# Mutating a minibinder against ribosomal protein bL9

The target is large ribosomal subunit protein bL9 from Hamiltonella defensa subsp. Acyrthosiphon pisum.

Target sequence: MEVILLDEIENFGQLGDKVKVKRGFARNFLLPKGKAVLATKKNMAYFDERRSELESKAAKAIEEAKARARAINELASLTIASKAGSEGRLFGSIGTRDIAKSLSDAGIPVMKNEVRLLNGFLRTLGEHEVHFKIYNGVFAQLKVIIISED

Starting binder sequence: HITPERRREAFRLLRKMRRMVRQNADIINIGMVFVNLLEAAMGEDEANEVFDAGVDDEEMLRMFERLYRQFNN

Predicted complex (target, then binder):
């Protein structure tokens, strides 16, 4: 099955690429999510007419992502209060949703799917380095400090 | 139906998908690995039947969890 990509897909292809893909991948993950269209003559003509618009939109999205990444990188730290027991272990954990909410509350809009917790959820008090993937090729990192709610 | 080679490939893809899910990778990239995983685990014809019936993200993750338990006891 051949499709035209409507967006960059990391490790797979670029906007406008005509690629041959497995039917299951296209039907369940590309087409329903608007990431590609079938490579019919009609769709190829439609894409050619819209190419400049799509490329401009993608360029703007990258620049907006870079601005958000800069805002995160320039933030000295993010403090999150959580309940902890003896020896600094949290009763629960701090996950991607919690970090995204705290950053958004602080004025930097971040989605939970942009947060990368390489060693899993945070389970102790203290400083943690958290990584972000804001867009393809656009990354950030931030010091997250977990303090006791007591 | 499943050869030792395909079983090894299925296990490799299962571990790769687990890392990607833990690292909150892009759902499109997870889906790409999942398609290859089902083909390795059950064969192309049976995998195509599953995908022709339709698999959303939630169902994909449930099927992944079941496969993970089967391969790791």
């Amino acid at each position: 099955m051949e499709v035209i990509l409507l967006d960059e897909i990391e490790n797979f292809g670029q906007l406008g690429d005509k690629v041959k893909v497995k039917r299951g991948f296209a039907r369940n993950f590309l087409l329903p999510k608007g990431k590609a269209v079938l490579a019919t003559k009609k769709n190829m003509a439609y894409f050619d007419e819209r190419r400049s618009e799509l490329e401009s939109k993608a360029a703007k999205a990258i620049e907006e992502a870079k601005a958000r990444a800069r805002a995160i990188n320039e933030l000295a730290s993010l403090t999150i209060a959580s309940k902890a027991g003896s020896e600094g272990r949290l009763f629960g954990s701090i996950g991607t949703r919690d970090i995204a909410k705290s950053l958004s509350d602080a004025g930097i809009p971040v989605m939970k799917n942009e947060v990368r917790l390489l060693n899993g959820f945070l389970r102790t008090l203290g400083e943690h380095e958290v990584h972000f993937k804001i867009y393809n090729g656009v990354f950030a990192q931030l010091k997250v400090i977990i303090i006791s709610e007591d | 139906h499943i050869t030792p080679e395909r079983r090894r490939e299925a296990f490799r893809l299962l571990r790769k998908m687990r890392r990607m899910v833990r690292q909150n990778a892009d759902i499109i990239n997870i889906g790409m690995v999942f398609v290859n995983l089902l083909e390795a685990a059950m064969g192309e014809d049976e995998a195509n039947e599953v995908f022709d019936a339709g698999v959303d993200d939630e169902e994909m993750l449930r099927m992944f969890e079941r496969l993970y338990r089967q391969f790791n006891n």

All structures and binding effects here are computed predictions, not laboratory measurements.

## Asp57 to Tyr

Binder Asp57, in helix 4, forms a salt bridge with target Lys33. Does tyrosine here weaken or strengthen the association?

Prediction: It weakens it greatly, so the starting binder remains the reference, the best design so far. Tyr57 makes no lasting contact, and losing the charge pair probably explains the drop.

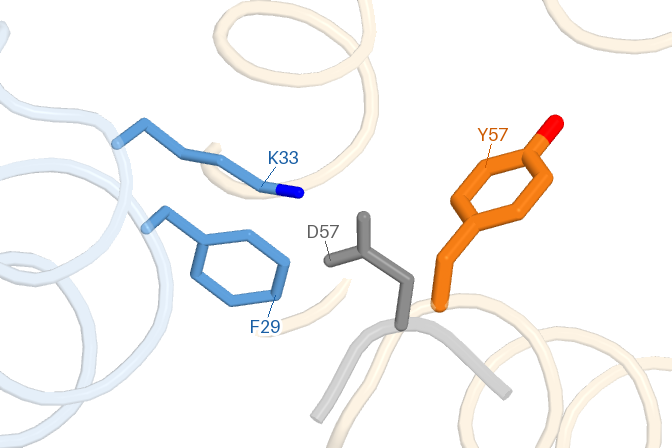
Asp57 to Tyr near target Phe29 and Lys33, with the old side chain gray, the new one orange and target residues blue. Dashes in these pictures mark polar contacts in a single prediction; the text counts only contacts that most of the models share.

## Ile28 to Trp, Val35 to Phe

In binder helix 2, Ile28 packs against target Ile9, Phe25, Phe29, Lys33 and Lys35, and Val35 against target Lys22, Phe25 and Phe29. Would you expect these mutations to loosen the binder's hold?

Prediction: Yes, severely. No reliable binding position emerges. Either large ring could overcrowd this hydrophobic patch.

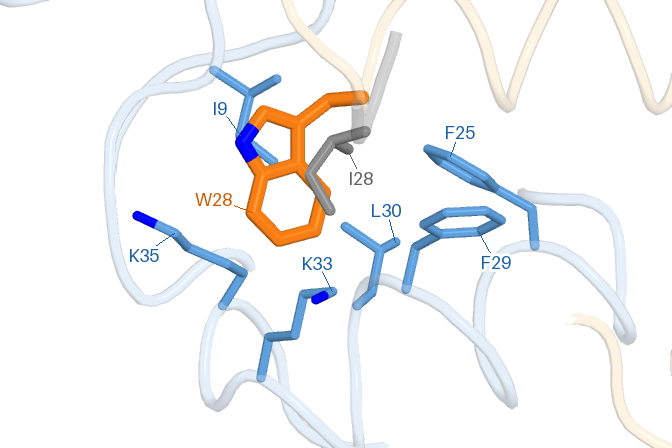
Ile28 to Trp amid target Ile9, Phe25, Phe29, Leu30, Lys33 and Lys35.

## Val55 to Ser, Met60 to Tyr

The backbone of binder loop residue Val55 hydrogen-bonds to target Asn28, while Met60 in helix 4 rests on target Phe29. Is this design an improvement over the reference?

Prediction: No, it is a big step backward. The binder's placement becomes uncertain. Serine gives up hydrophobic bulk and tyrosine is less pliable than methionine, so either might disturb the fit.

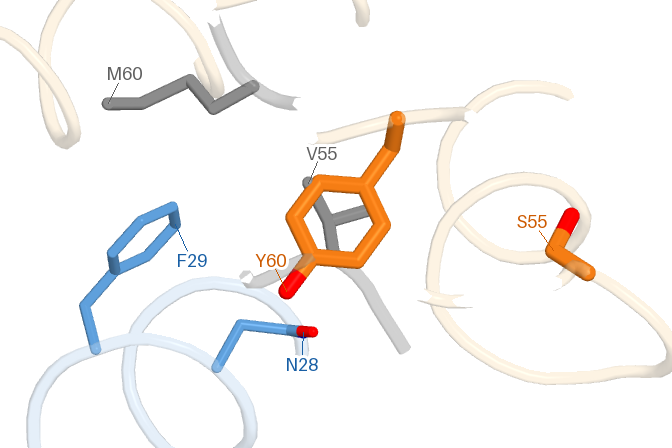
Val55 to Ser and Met60 to Tyr, laid onto the earlier pose, with target Asn28 and Phe29.

## Gln23 to Arg, Ile27 to Pro, Ile28 to Trp

Binder Gln23, in helix 1, grazes target Arg116 and Leu118. In helix 2, Ile27 leans on target Lys33 and Ile28 fills the hydrophobic patch. Does this design bind better?

Prediction: No, far worse. It cannot be placed with confidence. Trp28 is again a suspect, but its effect is not isolated.

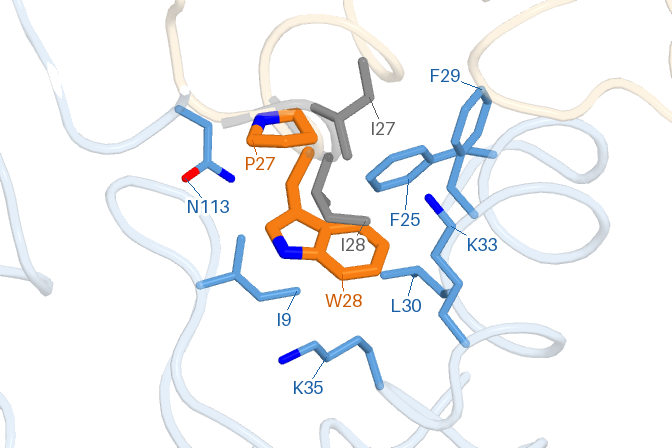
Ile27 to Pro and Ile28 to Trp, with target residues including Phe25, Phe29 and Lys33.

## Asn29 to Pro

Binder Asn29, early in helix 2, hydrogen-bonds to the backbone of target Glu10. Does proline weaken binding?

Prediction: No, it strengthens it, and this design becomes the reference. Pro29 has no persistent contact, but binder Arg22 now meets target Asn119. Proline often suits a helix's first turn and may stiffen it.

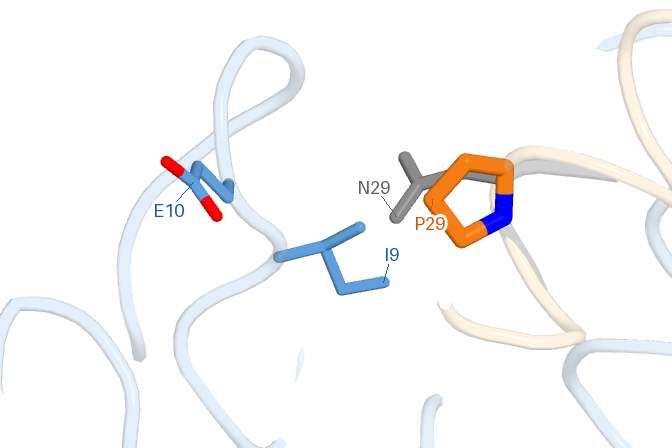
Asn29 to Pro beside target Ile9 and Glu10.

## Pro29 to Asp, Met32 to Arg, Glu58 to Asp

Binder Met32, in helix 2, lies against target Phe12 and Phe25. Neither Pro29 nor Glu58, in helix 4, touches the target consistently. Do these mutations weaken or strengthen the association?

Prediction: They strengthen it, and all three enter the reference. Arg32 keeps both ring contacts, Asp29 brushes target Ile9 and Glu10, and Asp58 stays clear. Arginine can pair its charge with aromatic rings, but no single mutation can be credited.

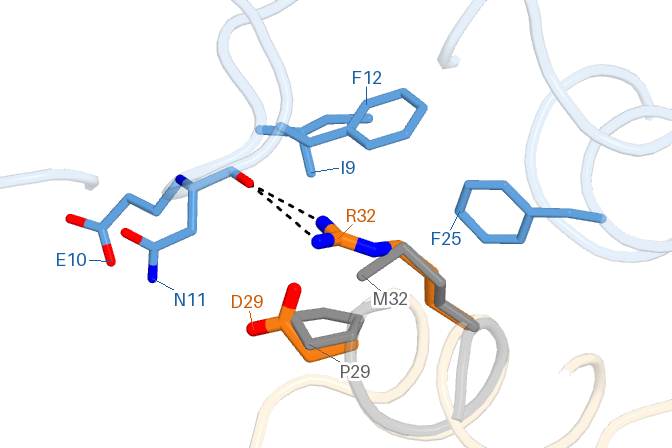
Pro29 to Asp and Met32 to Arg near target Ile9, Glu10, Phe12 and Phe25.

## Ala25 to Leu, Arg32 to Tyr

Binder loop residue Ala25 skims target Arg116, and Arg32 packs against target Phe12 and Phe25. Would you expect this pair to loosen the hold?

Prediction: No, it tightens, and both mutations join the reference. The new residues keep the same partners. Binder Ile28 loses target Ile9, and binder Asp29 sits near the like charge of target Glu10, so the contacts do not explain the gain.

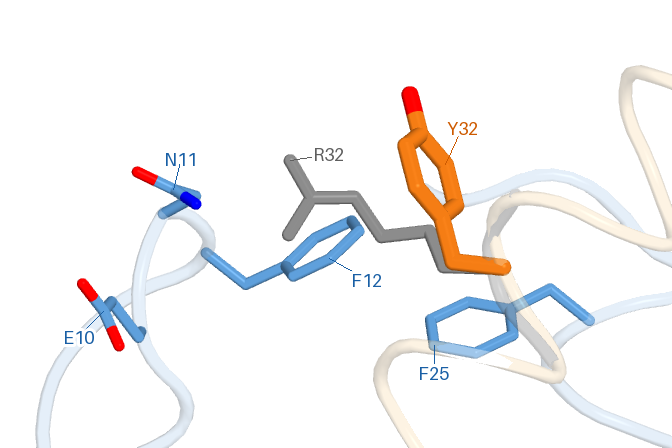
Arg32 to Tyr with target Glu10, Asn11, Phe12 and Phe25.

## Asn24 to Gln

Binder loop residue Asn24 touches target Thr96 and hydrogen-bonds to the backbones of target Lys112 and Val115, while its own backbone bonds to target Arg116. Is glutamine an improvement?

Prediction: No, it is a major setback. Gln24 reaches the target's Arg97 backbone and Phe121 instead. Binder Gln23 loses target Leu117 and Leu118, and binder Asp26 loses its salt bridge to Arg116. One extra carbon apparently displaces the whole network.

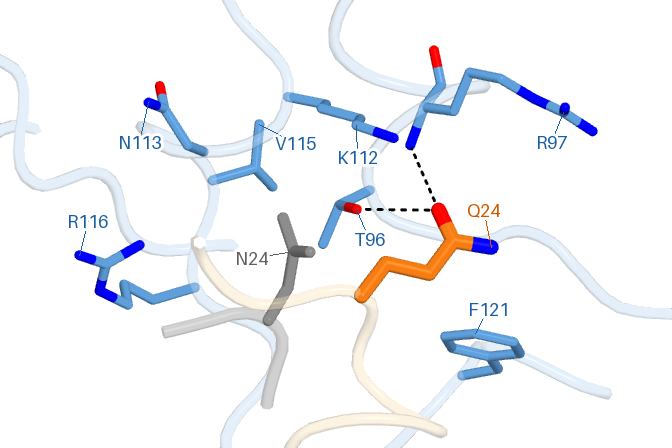
Asn24 to Gln among target Thr96, Arg97, Lys112, Val115, Arg116 and Phe121.

## Asp26 to Ser

In the same binder loop, Asp26 forms salt bridges with target Arg116 and Lys133. Does the binder bind better with serine?

Prediction: No, worse. Ser26 only grazes Arg116, and a neutral hydroxyl is probably a poor substitute between two positive charges.

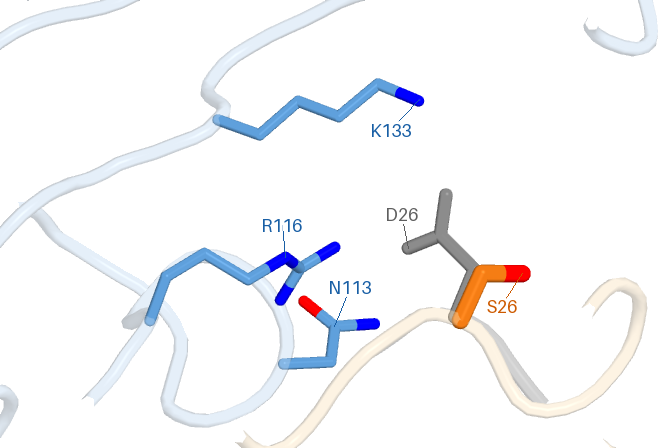
Asp26 to Ser near target Asn113, Arg116 and Lys133.

## Phe51 to Leu

Binder Phe51, in helix 3, packs against target Gly24 and Asn28, and its backbone hydrogen-bonds to Asn28. Does leucine weaken binding?

Prediction: No, binding looks about the same, and the reference keeps Phe51. Leu51 retains the Gly24 contact and the hydrogen bond, while binder Phe34 gains target Phe29. A ring seems dispensable here.

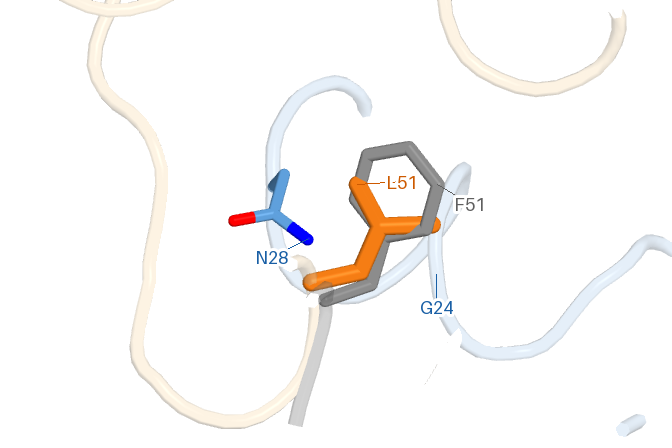
Phe51 to Leu beside target Gly24 and Asn28.

## Tyr32 to Glu

Binder Tyr32 rests on target Phe12 and Phe25. Does glutamate weaken or strengthen the association?

Prediction: It does neither, and Tyr32 stays. Glu32 still meets both rings, perhaps through its carbon stem, leaving the charge in water.

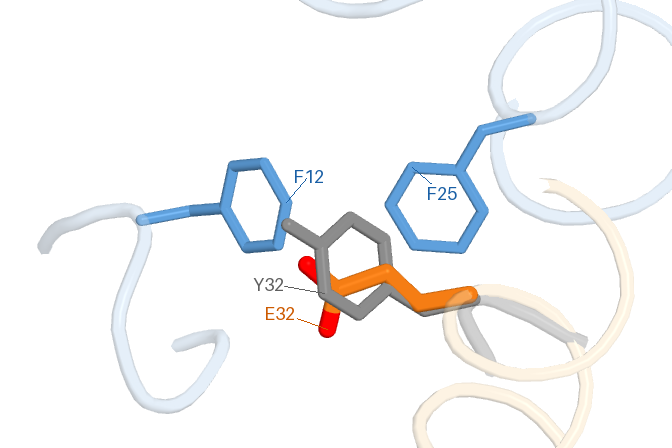
Tyr32 to Glu against target Phe12 and Phe25.

## Gly31 to Val

Binder Gly31, in helix 2, lightly touches target Phe25 and Phe29. Would you expect valine to loosen the hold?

Prediction: Yes, drastically. No dependable complex emerges. Glycine probably lets the helix approach these rings, leaving no room for a branched side chain.

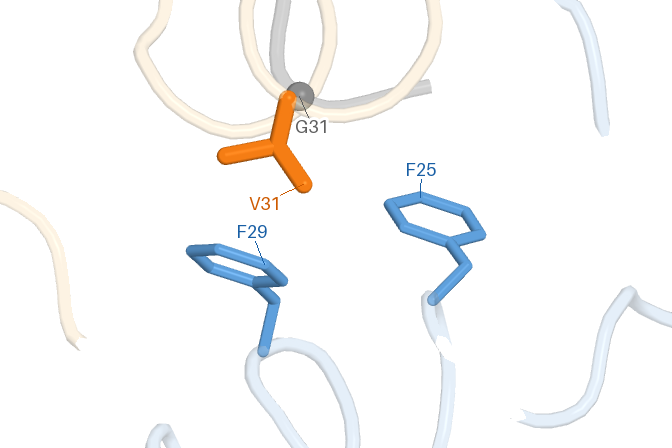
Gly31 to Val facing target Phe25 and Phe29.

## Tyr32 to Phe, Val55 to Gln

Binder Tyr32 contacts target Phe12 and Phe25, and the Val55 backbone bonds to target Asn28. Does this design improve on the reference?

Prediction: No, it falls far behind. These contacts all survive and so offer no explanation. Since position 32 accepts glutamate, Gln55 is the likelier cause, though it is never tested alone.

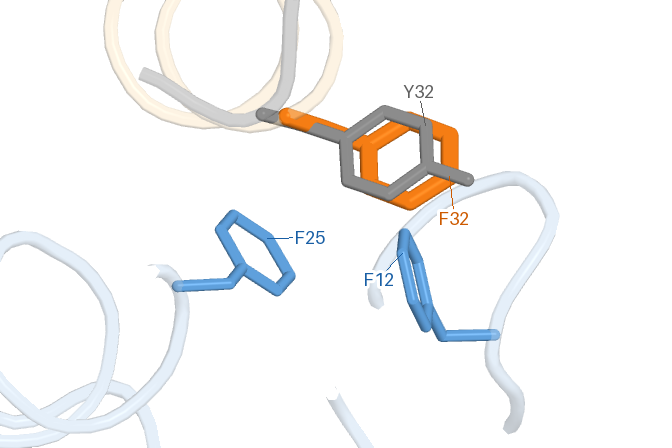
Tyr32 to Phe with target Phe12 and Phe25.

## Ile28 to Val, Asp57 to Ser

Binder Ile28 now packs against target Phe25, Phe29, Leu30, Lys33 and Lys35, while Asp57 pairs with Lys33. Does this design bind better?

Prediction: No, much worse. Val28 reaches only Phe25 and Lys35, and Ser57 merely brushes Lys33. Thinner packing and the missing salt bridge may both contribute.

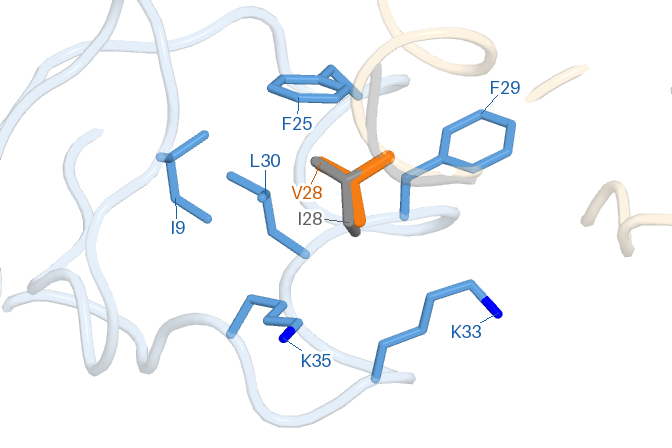
Ile28 to Val amid target Ile9, Phe25, Phe29, Leu30, Lys33 and Lys35.

## Ile28 to Ala, Tyr32 to Met

Binder Ile28 and Tyr32 flank target Phe25, with Ile28 also covering Phe29 and Tyr32 covering Phe12. Do these mutations weaken binding?

Prediction: Yes, sharply. The binder finds no convincing position. Methionine fits at 32 in the starting binder, so a cavity left by Ala28 is the more plausible cause.

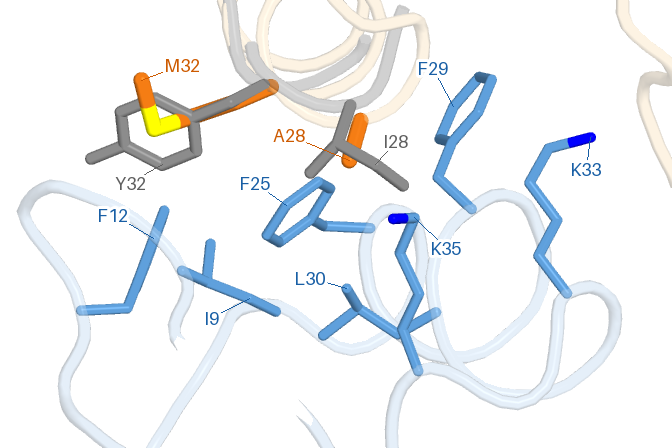
Ile28 to Ala and Tyr32 to Met, with target residues including Phe12, Phe25 and Phe29.

## Tyr32 to Glu, Glu39 to Lys, Met60 to Tyr

Binder Tyr32 meets target Phe12 and Phe25, Glu39 in helix 2 forms a salt bridge with target Lys22, and Met60 rests on target Phe29. Do these mutations weaken or strengthen the association?

Prediction: They weaken it greatly. The bound arrangement is unresolved. Glu32 alone is tolerated, which points toward Lys39 repelling Lys22, Tyr60 crowding Phe29, or both.

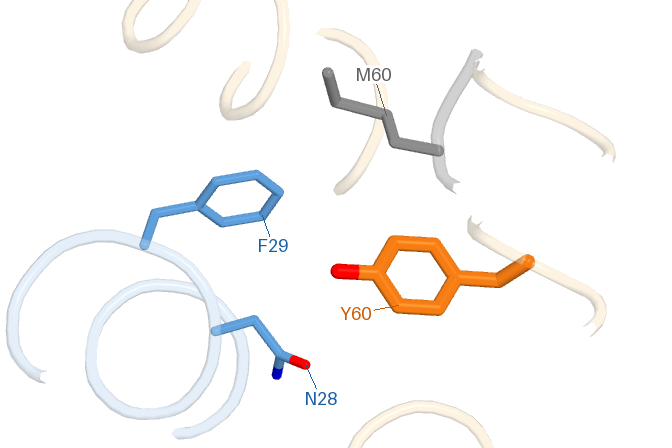
Met60 to Tyr, laid onto the earlier pose, with target Asn28 and Phe29.

## Phe51 to Ser, Asp52 to Trp

In binder helix 3, Phe51 lies against target Gly24 and Asn28, and Asp52 forms salt bridges with target Arg23 and Arg27. Would you expect this pair to loosen the hold?

Prediction: Yes, by a wide margin. Ser51 hardly reaches Asn28, which Trp52 contacts instead. Binder Asn48 and Val50 gain backbone hydrogen bonds and Val55 loses its own. This rearrangement apparently cannot repay the lost packing and charge pairs.

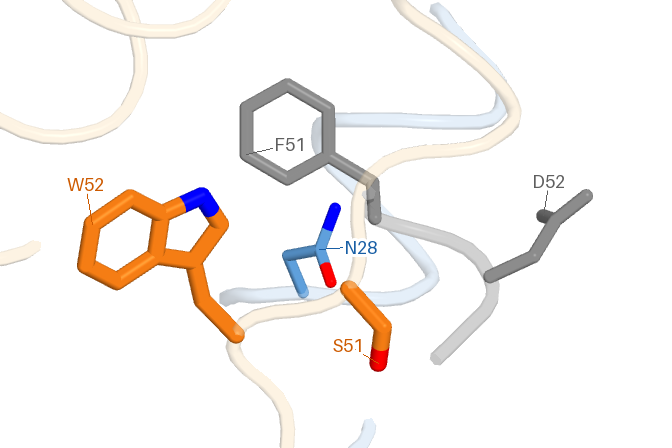
Phe51 to Ser and Asp52 to Trp near target Asn28, with the old binder laid onto the new pose.

## Gln23 to Val, Asp26 to Gln, Tyr32 to Leu

Binder Gln23 packs against and hydrogen-bonds to target Leu117 and Leu118. Asp26 bridges target Arg116 and Lys133, and Tyr32 touches target Phe12 and Phe25. Is this design an improvement?

Prediction: No, it is a long step backward. Leu32 keeps its partners, but Val23 and Gln26 make only glancing contacts, and binder Asn24 loses its bond to target Val115. The disrupted polar network is the likely cause.

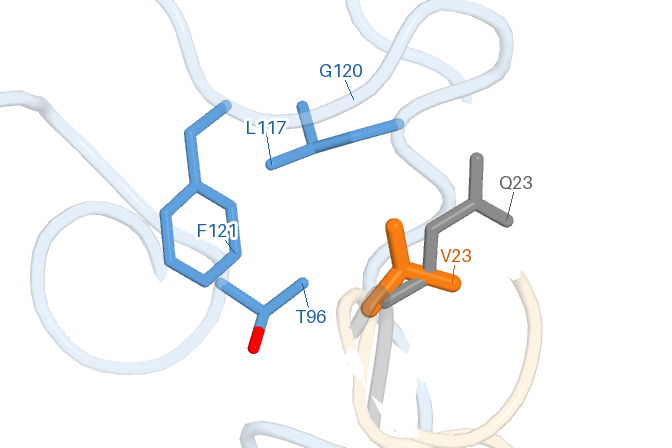
Gln23 to Val near target Thr96, Leu117, Gly120 and Phe121, with the old binder laid onto the new pose.

## The resulting design

The best design carries Ala25 to Leu, Asn29 to Asp, Met32 to Tyr and Glu58 to Asp. It is predicted to bind far better than the starting binder, with a confidently modelled interface.

Final sequence: HITPERRREAFRLLRKMRRMVRQNLDIIDIGYVFVNLLEAAMGEDEANEVFDAGVDDDEMLRMFERLYRQFNN

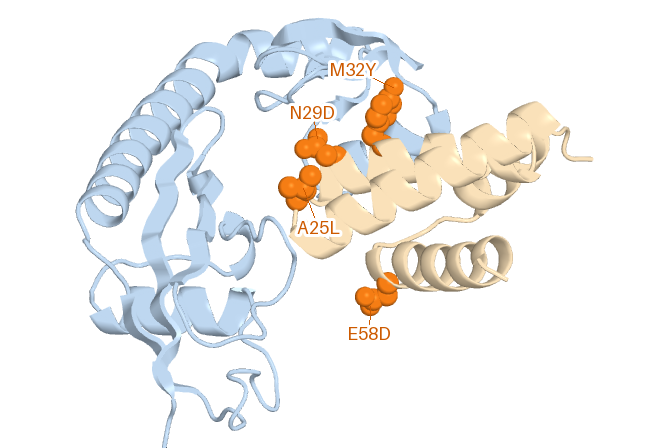
The whole final complex, with the target pale blue, the binder pale orange and side chains that differ from the start as orange spheres.

## What this target wants

The predictions favor a snug hydrophobic fit around target Phe25 and Phe29: binder Ile28, Val35 and Met60, with glycine at 31. Designs that enlarge these residues or shrink Ile28 fare badly, although only Gly31 is mutated alone.

They also favor acidic binder residues facing the target's positive charges: Asp26 for Arg116 and Lys133, and Asp57 for Lys33. Glu39 for Lys22 and Asp52 for Arg23 and Arg27 have support only from combined mutations. Binder Asn24 appears to need its short amide to reach the target backbone, with Gln23 securing the neighboring stretch.

Binder positions 29 and 32 accept varied side chains, and 51 takes leucine as well as phenylalanine. The predictions argue against removing salt bridges, lengthening Asn24, crowding the hydrophobic patch and, more tentatively, making Val55 polar.